# Designing a minibinder against ribosomal protein cS23

The target is small ribosomal subunit protein cS23 from Euglena stellata, or possibly one domain of it: MSSFILKFLWLEKSVAVGLDQKIGDRTTPVTEFFFWPQHDAWEEMKNFLEDKSWIDQSEVVILLNQITEVINYWQEKTELQKRDISHLTEKFPNVVFVGFD

The starting binder has 73 residues: SRMEKVLERLKKLYKKYYGEDLTDKEKAVAKAFISSVEEQIGDDSMEDFTDKQLLEVFEQMMYLIVQWELENQ

Co-folded model of the target and the binder:
């Protein structure tokens, strides 16, 4: 059994997303980190996922929607508010924020 | 330089968490990696990453390089 796990670098002036795959007890990276807003992380992840025929399109849509939600939330905050990370795991329980634990 | 500060921090963290020194090849990869990430983060700086963020990004990059080499053998 395998599953995809989104992980994020939550920074003051950028946010990055990477994708891992969990197979049993092992988790391995599938992608590099794609950065926003200096680069278009959403578009880069979309292009990567659509290039991989072994990833179901329904999963691609789910993953991209989750990325949109996190990026929009990040974008809505001021630089000072981005330092307050205390509620992120509650708001996004299905993704990983690197360095929060 | 900023590059040197980030590389030195990475070397200390790697030693702290894994008990090992980076090889000369790993240092060269780390330098190329730092340059690539610095280009992608715009006005942020890798100096502002937490310790775990810096280690995670470096380890992920090293893993992906190995996977790329296996796919292109």
């Amino acid at each position: 059994m395998s599953s995809f796990i989104l992980k994020f670098l939550w920074l003051e002036k950028s946010v990055a997303v990477g994708l891992d795959q969990k197979i049993g007890d092992r988790t391995t990276p599938v992608t590099e980190f794609f950065f926003w807003p200096q680069h278009d992380a959403w578009e880069e992840m979309k292009n990567f996922l659509e290039d991989k025929s072994w990833i179901d399109q329904s999963e691609v849509v789910i993953l991209l929607n989750q990325i949109t939600e996190v990026i929009n939330y990040w974008q809505e905050k001021t630089e000072l508010q981005k330092r307050d990370i205390s509620h992120l795991t509650e708001k996004f329980p299905n993704v990983v924020f690197v360095g929060f634990d | 330089s900023r590059m040197e500060k980030v590389l030195e921090r990475l070397k200390k963290l790697y030693k702290k968490y894994y008990g090992e020194d980076l090889t000369d090849k790993e240092k060269a990869v780390a330098k190329a990696f730092i340059s690539s990430v610095e280009e992608q983060i715009g006005d942020d700086s890798m100096e502002d990453f937490t310790d775990k963020q810096l280690l995670e990004v470096f380890e992920q990059m090293m893993y992906l390089i190995v996977q790329w080499e296996l796919e292109n053998q």

The site spans strands and loops of the target. Its Leu9, Leu11, Pro29, Phe33, Phe35 and Val98 offer nonpolar surface, while its Lys7, Lys13, Asp20, Glu32 and Asp101 supply charges. The binder's second helix lies against target Phe35 and His39, the following loop reaches target Leu11, Lys13 and Ser14, and the third helix runs from target Gly99 across Phe33 to Thr28.

Every structure and binding effect described here is computed rather than measured. Each candidate edits the best design so far, and its edits are carried forward only if it scores better.

## The second helix and the far end of the third

The first candidate combines Gln40→His with Phe49→Met, and predicted affinity falls. Binder Gln40 rests against target Phe35 and His39, whereas histidine keeps only His39, adding a backbone hydrogen bond. Methionine retains the contact with target Leu11 and reaches Phe35, but binder Asp44 trades several loop contacts for a salt bridge to target Lys13. Either edit could be responsible.

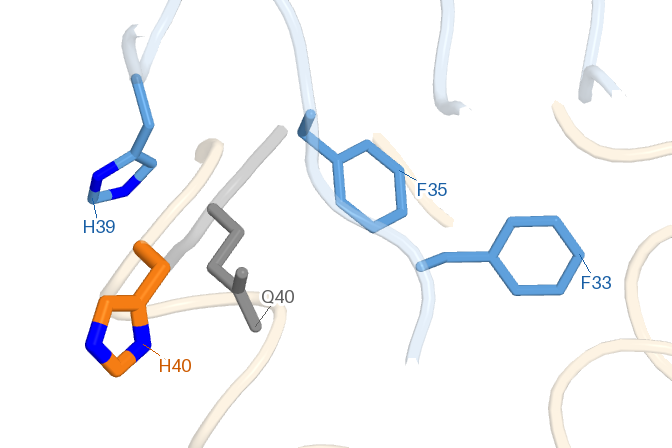
Gln40→His, with the old side chain in gray, the new one in orange, and target Phe33, Phe35 and His39 in blue. In every panel, a dashed line is a polar contact in that particular model; the text counts only contacts that most of the models share.

Leu10→Ile with Glu39→Ser leaves the score about the same. Binder position 10, in the first helix, has no lasting contact with the target in either form. Serine gives up glutamate's hydrogen bond to target His39, which suggests that this bond contributes little.

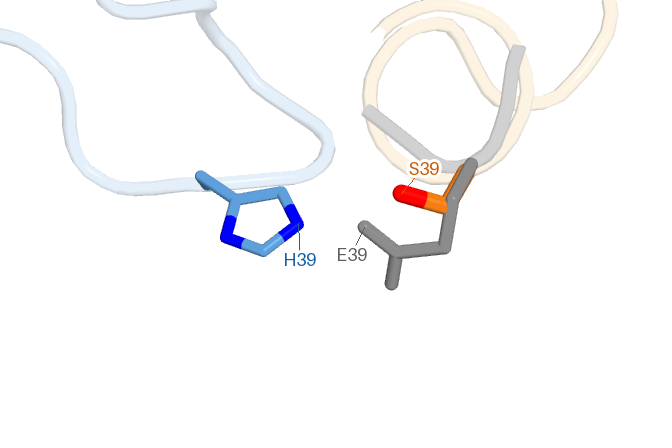
Glu39→Ser beside target His39.

Tyr63→Leu, late in the third helix, makes no clear difference to predicted binding. Tyrosine covers target Thr28 and Pro29, while leucine reaches only Pro29. An aromatic ring seems optional here.

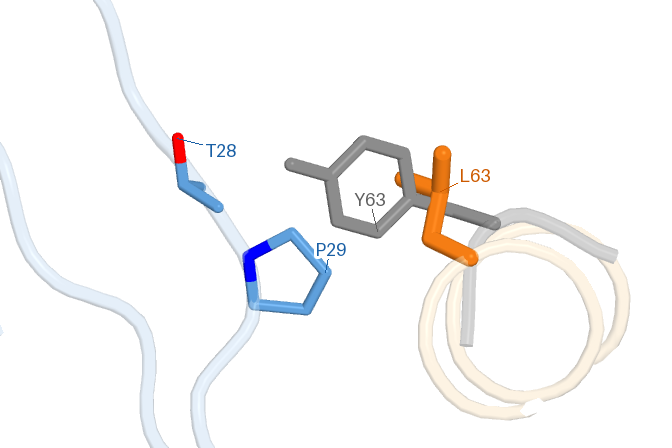
Tyr63→Leu beside target Thr28 and Pro29.

Gln40→Lys is predicted to strengthen binding. Lysine still lies against target Phe35 and His39, and its amino group adds a salt bridge to target Glu32. A hydrocarbon stem with a positive tip plausibly suits this mix of aromatic and acidic neighbors. Lys40 is carried forward.

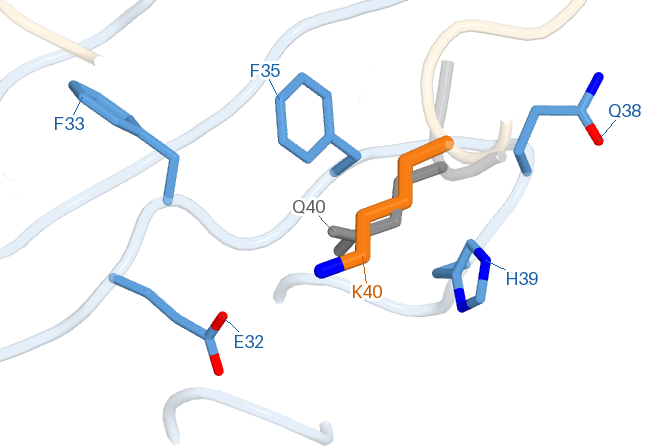
Gln40→Lys among target Glu32, Phe33, Phe35, Gln38 and His39.

## The binder's loop and its flanking helices

With Asp44→Trp and Lys52→Asn, the binder is far less likely to bind, by the model. Aspartate had hydrogen-bonded to target Lys13 and Ser14, and lysine had lain against target Gly99 and Asp101. The candidate cannot be placed reliably on the target, so its contacts are unknown. Crowding by the bulky tryptophan is one possibility.

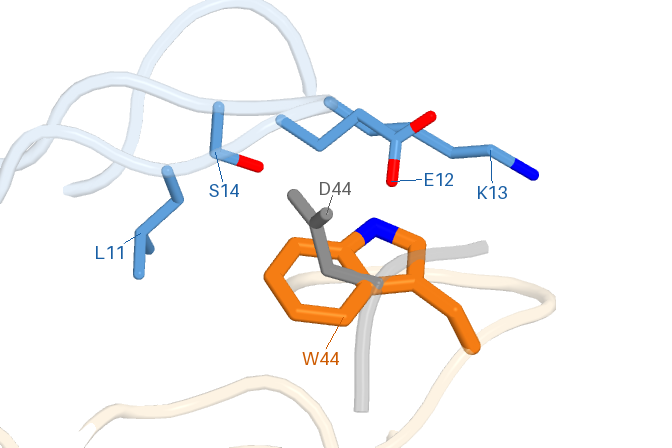
Asp44→Trp beside target Leu11, Glu12, Lys13 and Ser14.

Glu56→Asp, in the third helix, is inferior by the score. Both side chains touch target Val98, but aspartate, one carbon shorter, loses the salt bridge to target Lys7. A likely cost is keeping a negative charge at the interface without a partner.

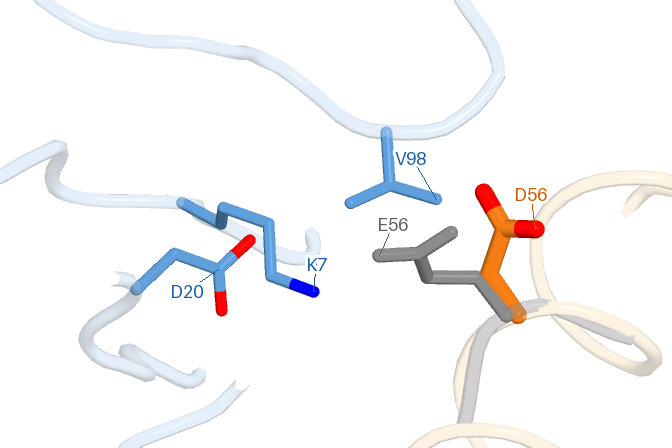
Glu56→Asp with target Lys7, Asp20 and Val98.

The next candidate pairs Asp43→Trp with Phe49→Arg, and predicted affinity falls sharply. The original loop residues touch target Lys13 and Leu11, respectively, and no dependable complex emerges after the edits. Arginine would put a charge against a nonpolar leucine, though its effect cannot be separated from tryptophan's.

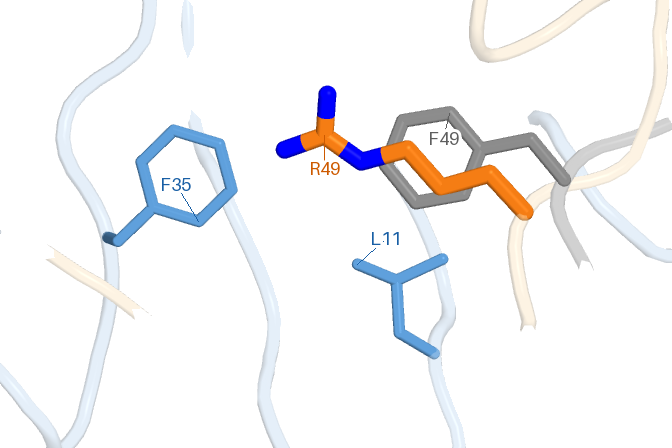
Phe49→Arg with target Leu11 and Phe35.

Lys40→Ser scores about level with the best design so far. Serine loses the salt bridge to target Glu32 but touches Phe35 and hydrogen-bonds to His39, while binder Val37, Ile41 and Gln53 gain contacts. These may compensate, so the bridge appears to be only one way of serving this site. Lys40 stays.

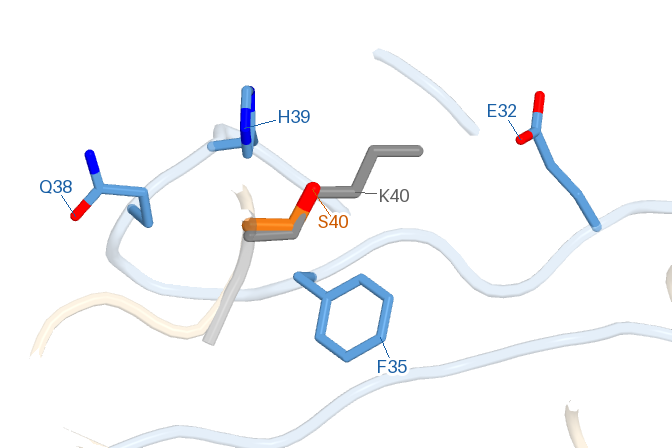
Lys40→Ser with target Glu32, Phe35, Gln38 and His39.

After Asp44→Gly, predicted affinity hardly moves. Glycine only grazes target Lys13, giving up aspartate's hydrogen bonds and its contact with target Leu11. Neighboring binder Asp43 gains a salt bridge and a backbone hydrogen bond to that lysine, so the loop seems able to attach in another way.

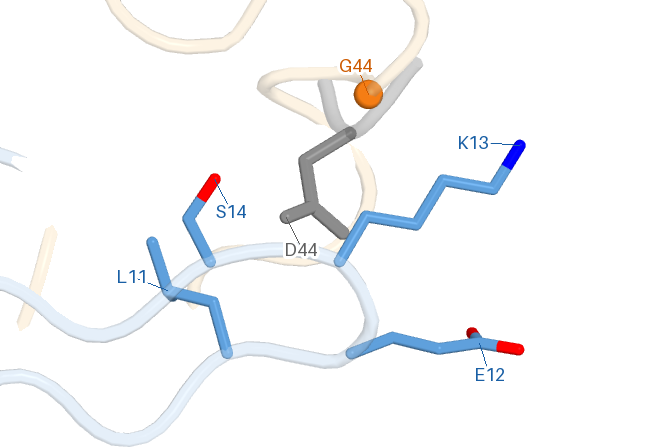
Asp44→Gly beside target Leu11, Glu12, Lys13 and Ser14.

## Along the third helix and its surroundings

Together, Val37→Lys and Tyr63→His are predicted to weaken binding greatly. Valine had sat at the fringe of target Phe35, and tyrosine had covered target Thr28 and Pro29. Both edits bring more polar groups toward largely nonpolar surface, but without a trustworthy bound structure that explanation remains a guess.

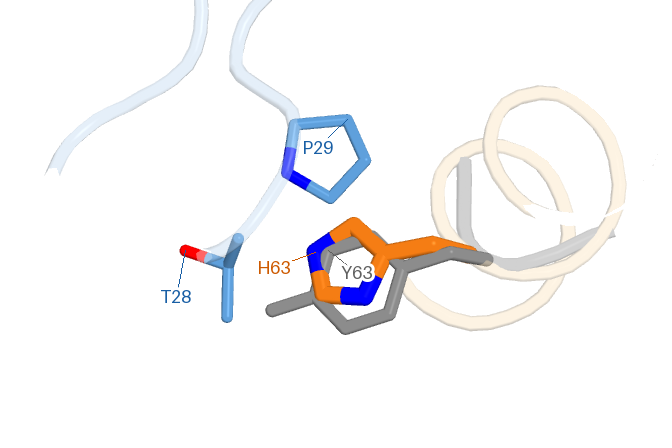
Tyr63→His beside target Thr28 and Pro29.

The candidate with Lys52→Tyr and Tyr63→Phe is less likely to bind, by the model. Phenylalanine preserves the contacts with target Thr28 and Pro29. At binder position 52, tyrosine merely brushes target Val98 and Gly99, and lysine's contact with Asp101 is gone. Losing a positive charge near that acid is a plausible cause, although the edits are not tested separately.

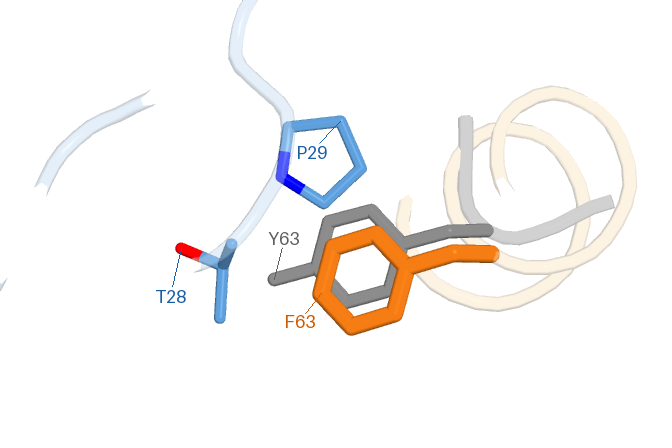
Tyr63→Phe beside target Thr28 and Pro29.

Tyr63→Leu returns, now in the design carrying Lys40, and the score is essentially unchanged. Leucine again keeps target Pro29 and lets go of Thr28, supporting the inference that the threonine contact is dispensable. Tyrosine remains in place.

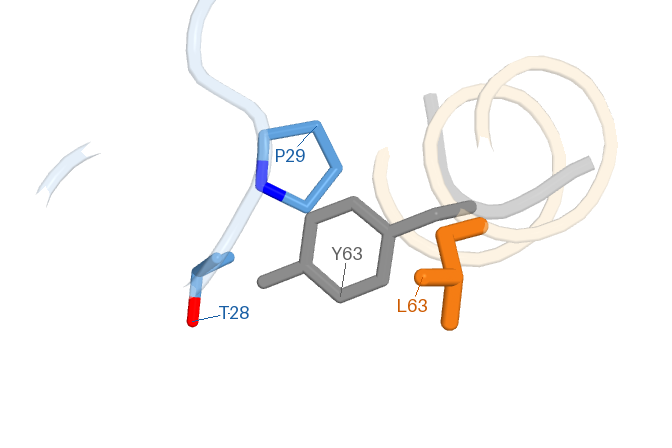
Tyr63→Leu with target Thr28 and Pro29.

Gln53→Trp with Gln60→Leu is far inferior by the score. Each glutamine had combined side-chain packing with a hydrogen bond to the target backbone, Gln53 at target Val98 and Gln60 at target Thr31. The model finds no convincing arrangement for the new pair. Leucine's side chain cannot hydrogen-bond and tryptophan needs much more room, so either could be at fault.

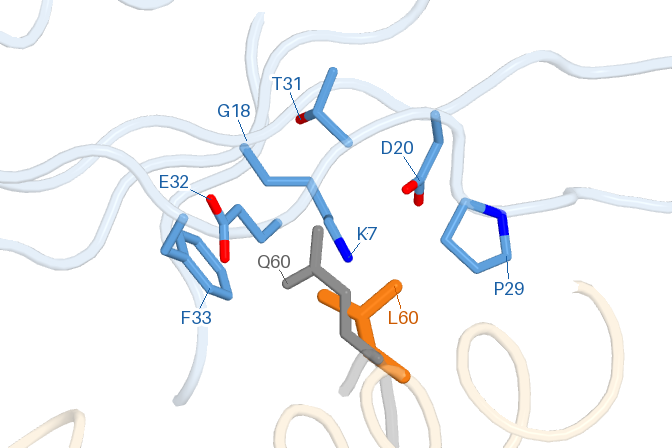
Gln60→Leu among target Lys7, Asp20, Pro29, Thr31 and Phe33.

When Asp44→Leu accompanies Lys52→Asn, predicted affinity falls. Leucine keeps none of aspartate's contacts with the target loop, and asparagine touches target Gly99 but not Asp101. Since glycine is tolerated at binder position 44, suspicion falls on the loss of Lys52 or on leucine's bulk. The earlier candidate with Trp44 and the same Asn52 fares worse still, which suggests that size at 44 matters.

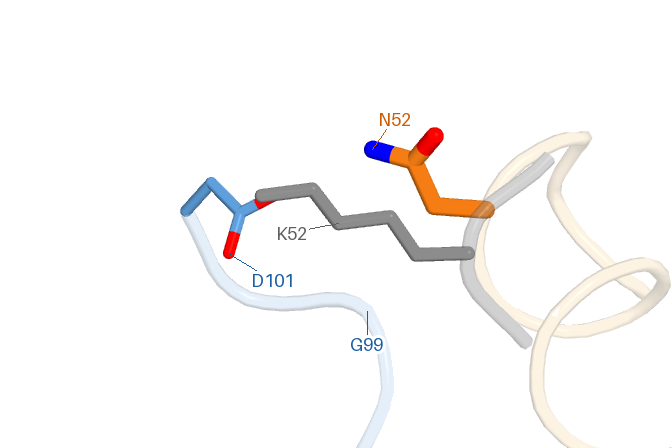
Lys52→Asn beside target Gly99 and Asp101.

## Around target Asp20 and Phe33

Glu39→Ser with Gln60→His leaves the binder about as likely to bind, by the model. Either residue at binder position 39 only skims target His39. The new histidine keeps the bond to the backbone of target Thr31 and adds hydrogen bonds to Lys7 and Asp20. Binder Tyr63 and Leu64 lose some packing, however, perhaps offsetting those bonds.

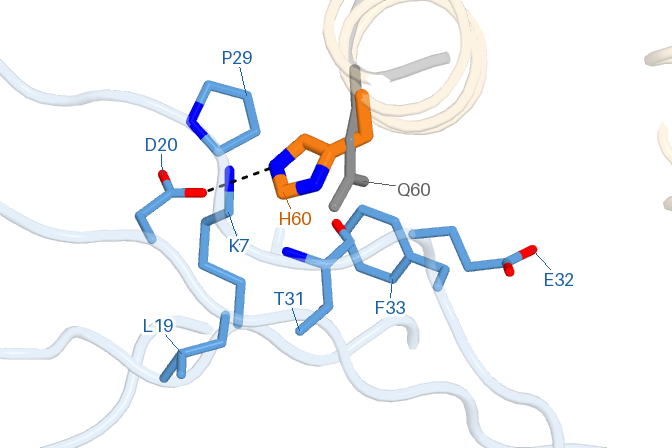
Gln60→His among target Lys7, Asp20, Pro29, Thr31 and Phe33.

With Gln60→Arg, predicted affinity rises. Arginine preserves glutamine's packing against target Pro29, Glu32 and Phe33 and its bond to the Thr31 backbone. It adds a salt bridge to target Asp20 and a hydrogen bond to the Leu19 backbone. Its long reach and several hydrogen-bond donors appear to outweigh the nearby positive charge of target Lys7. Arg60 is kept.

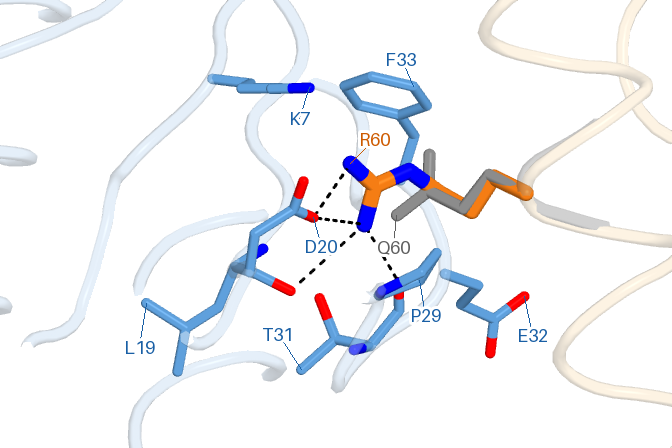
Gln60→Arg among target Lys7, Leu19, Asp20, Thr31 and Phe33.

Val57→Ala, about one helical turn away, is superior by the score. Valine touches target Leu9 and Phe33, and alanine only Phe33, so the local contacts do not explain the gain. A smaller side chain may let the binder settle differently: its Lys40 gains a backbone hydrogen bond to target His39, while its loop loses some contacts. Ala57 joins the best design so far.

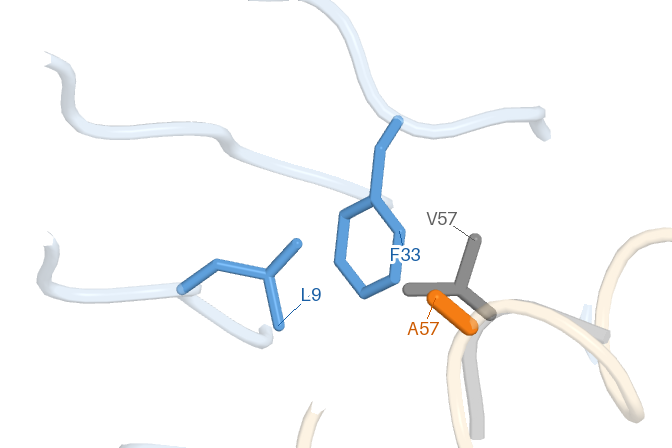
Val57→Ala beside target Leu9 and Phe33.

## The helices, on and off the contact face

Ile41→Leu with Glu56→Ile is predicted to strengthen binding slightly. Leucine keeps target Phe35 and Gln38 but leaves Ser14. The new isoleucine stays against target Val98 and gives up the salt bridge to Lys7. Unlike aspartate at this position, it leaves no unpaired acid on the binder, which may make the loss tolerable. Both edits are kept, and neither can take sole credit.

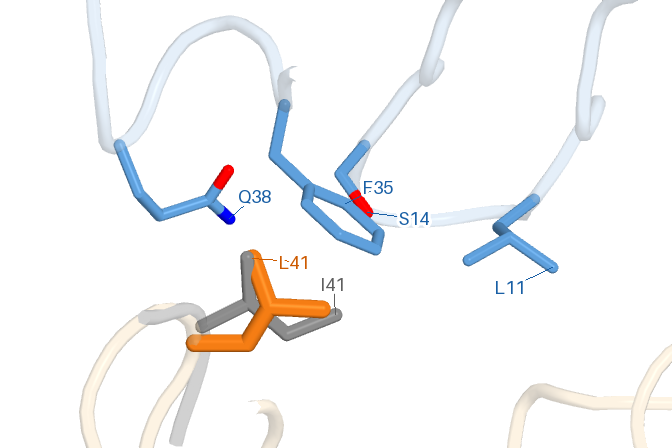
Ile41→Leu with target Leu11, Ser14, Phe35 and Gln38.

After Val6→Ala and Met62→Ala, predicted affinity rises a little. These positions, in the first and third helices, have no persistent contact with the target before or after. Binder Lys52 gains a salt bridge to target Asp101, and binder Asp48 is no longer close to the like charge of target Glu12. Any benefit is presumably indirect. Both edits are carried forward.

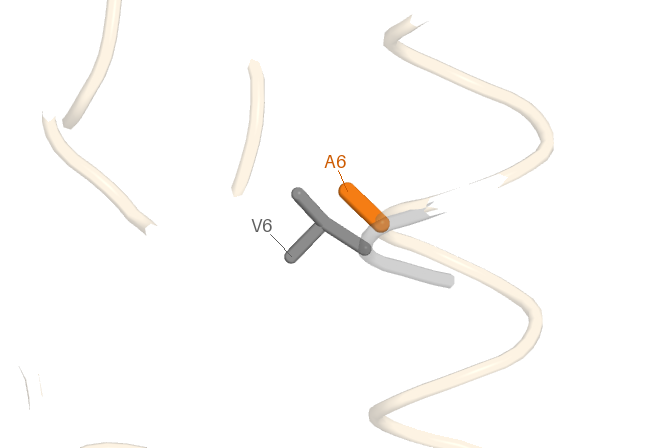
Val6→Ala, with no target residue near enough to be drawn.

## The whole interface

The best design overall carries Val6→Ala, Gln40→Lys, Ile41→Leu, Glu56→Ile, Val57→Ala, Gln60→Arg and Met62→Ala. By the model, it is far more likely to bind than the starting design, and its interface is predicted with confidence.

Its sequence is: SRMEKALERLKKLYKKYYGEDLTDKEKAVAKAFISSVEEKLGDDSMEDFTDKQLLIAFERMAYLIVQWELENQ

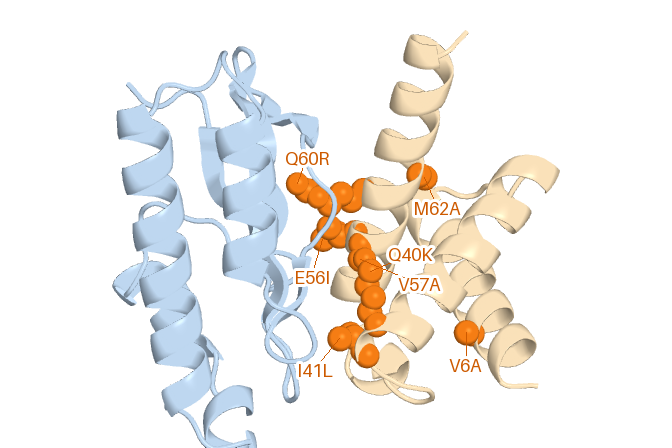
The final complex, with the target in pale blue, the binder in pale orange and the side chains that differ from the start as orange spheres.

The predictions favor a binder that covers the target's nonpolar surface and offers positive charges to the surrounding acids. Arginine at binder position 60 is the clearest case, pairing with target Asp20 while bonding to the target backbone. Lysine suits position 52, near target Asp101, and position 40, near target Glu32, although serine does about as well at 40.

For packing, the predictions favor a small alanine at 57 against target Phe33 and, slightly and as a pair, leucine at 41 against target Phe35 and isoleucine at 56 against target Val98. Binder Phe49 covers target Leu11 and Phe35, and binder Gln53 touches target Leu9 and bonds to the Trp10 backbone. Binder Leu64 and either tyrosine or leucine at 63 cover target Pro29.

The predictions disfavor aspartate at 56 and a bulky tryptophan at 44. Paired edits give less certain warnings against replacing Lys52, putting tryptophan at 43 or 53, introducing a positive charge at 37 or 49, and using leucine at 60 or histidine at 63.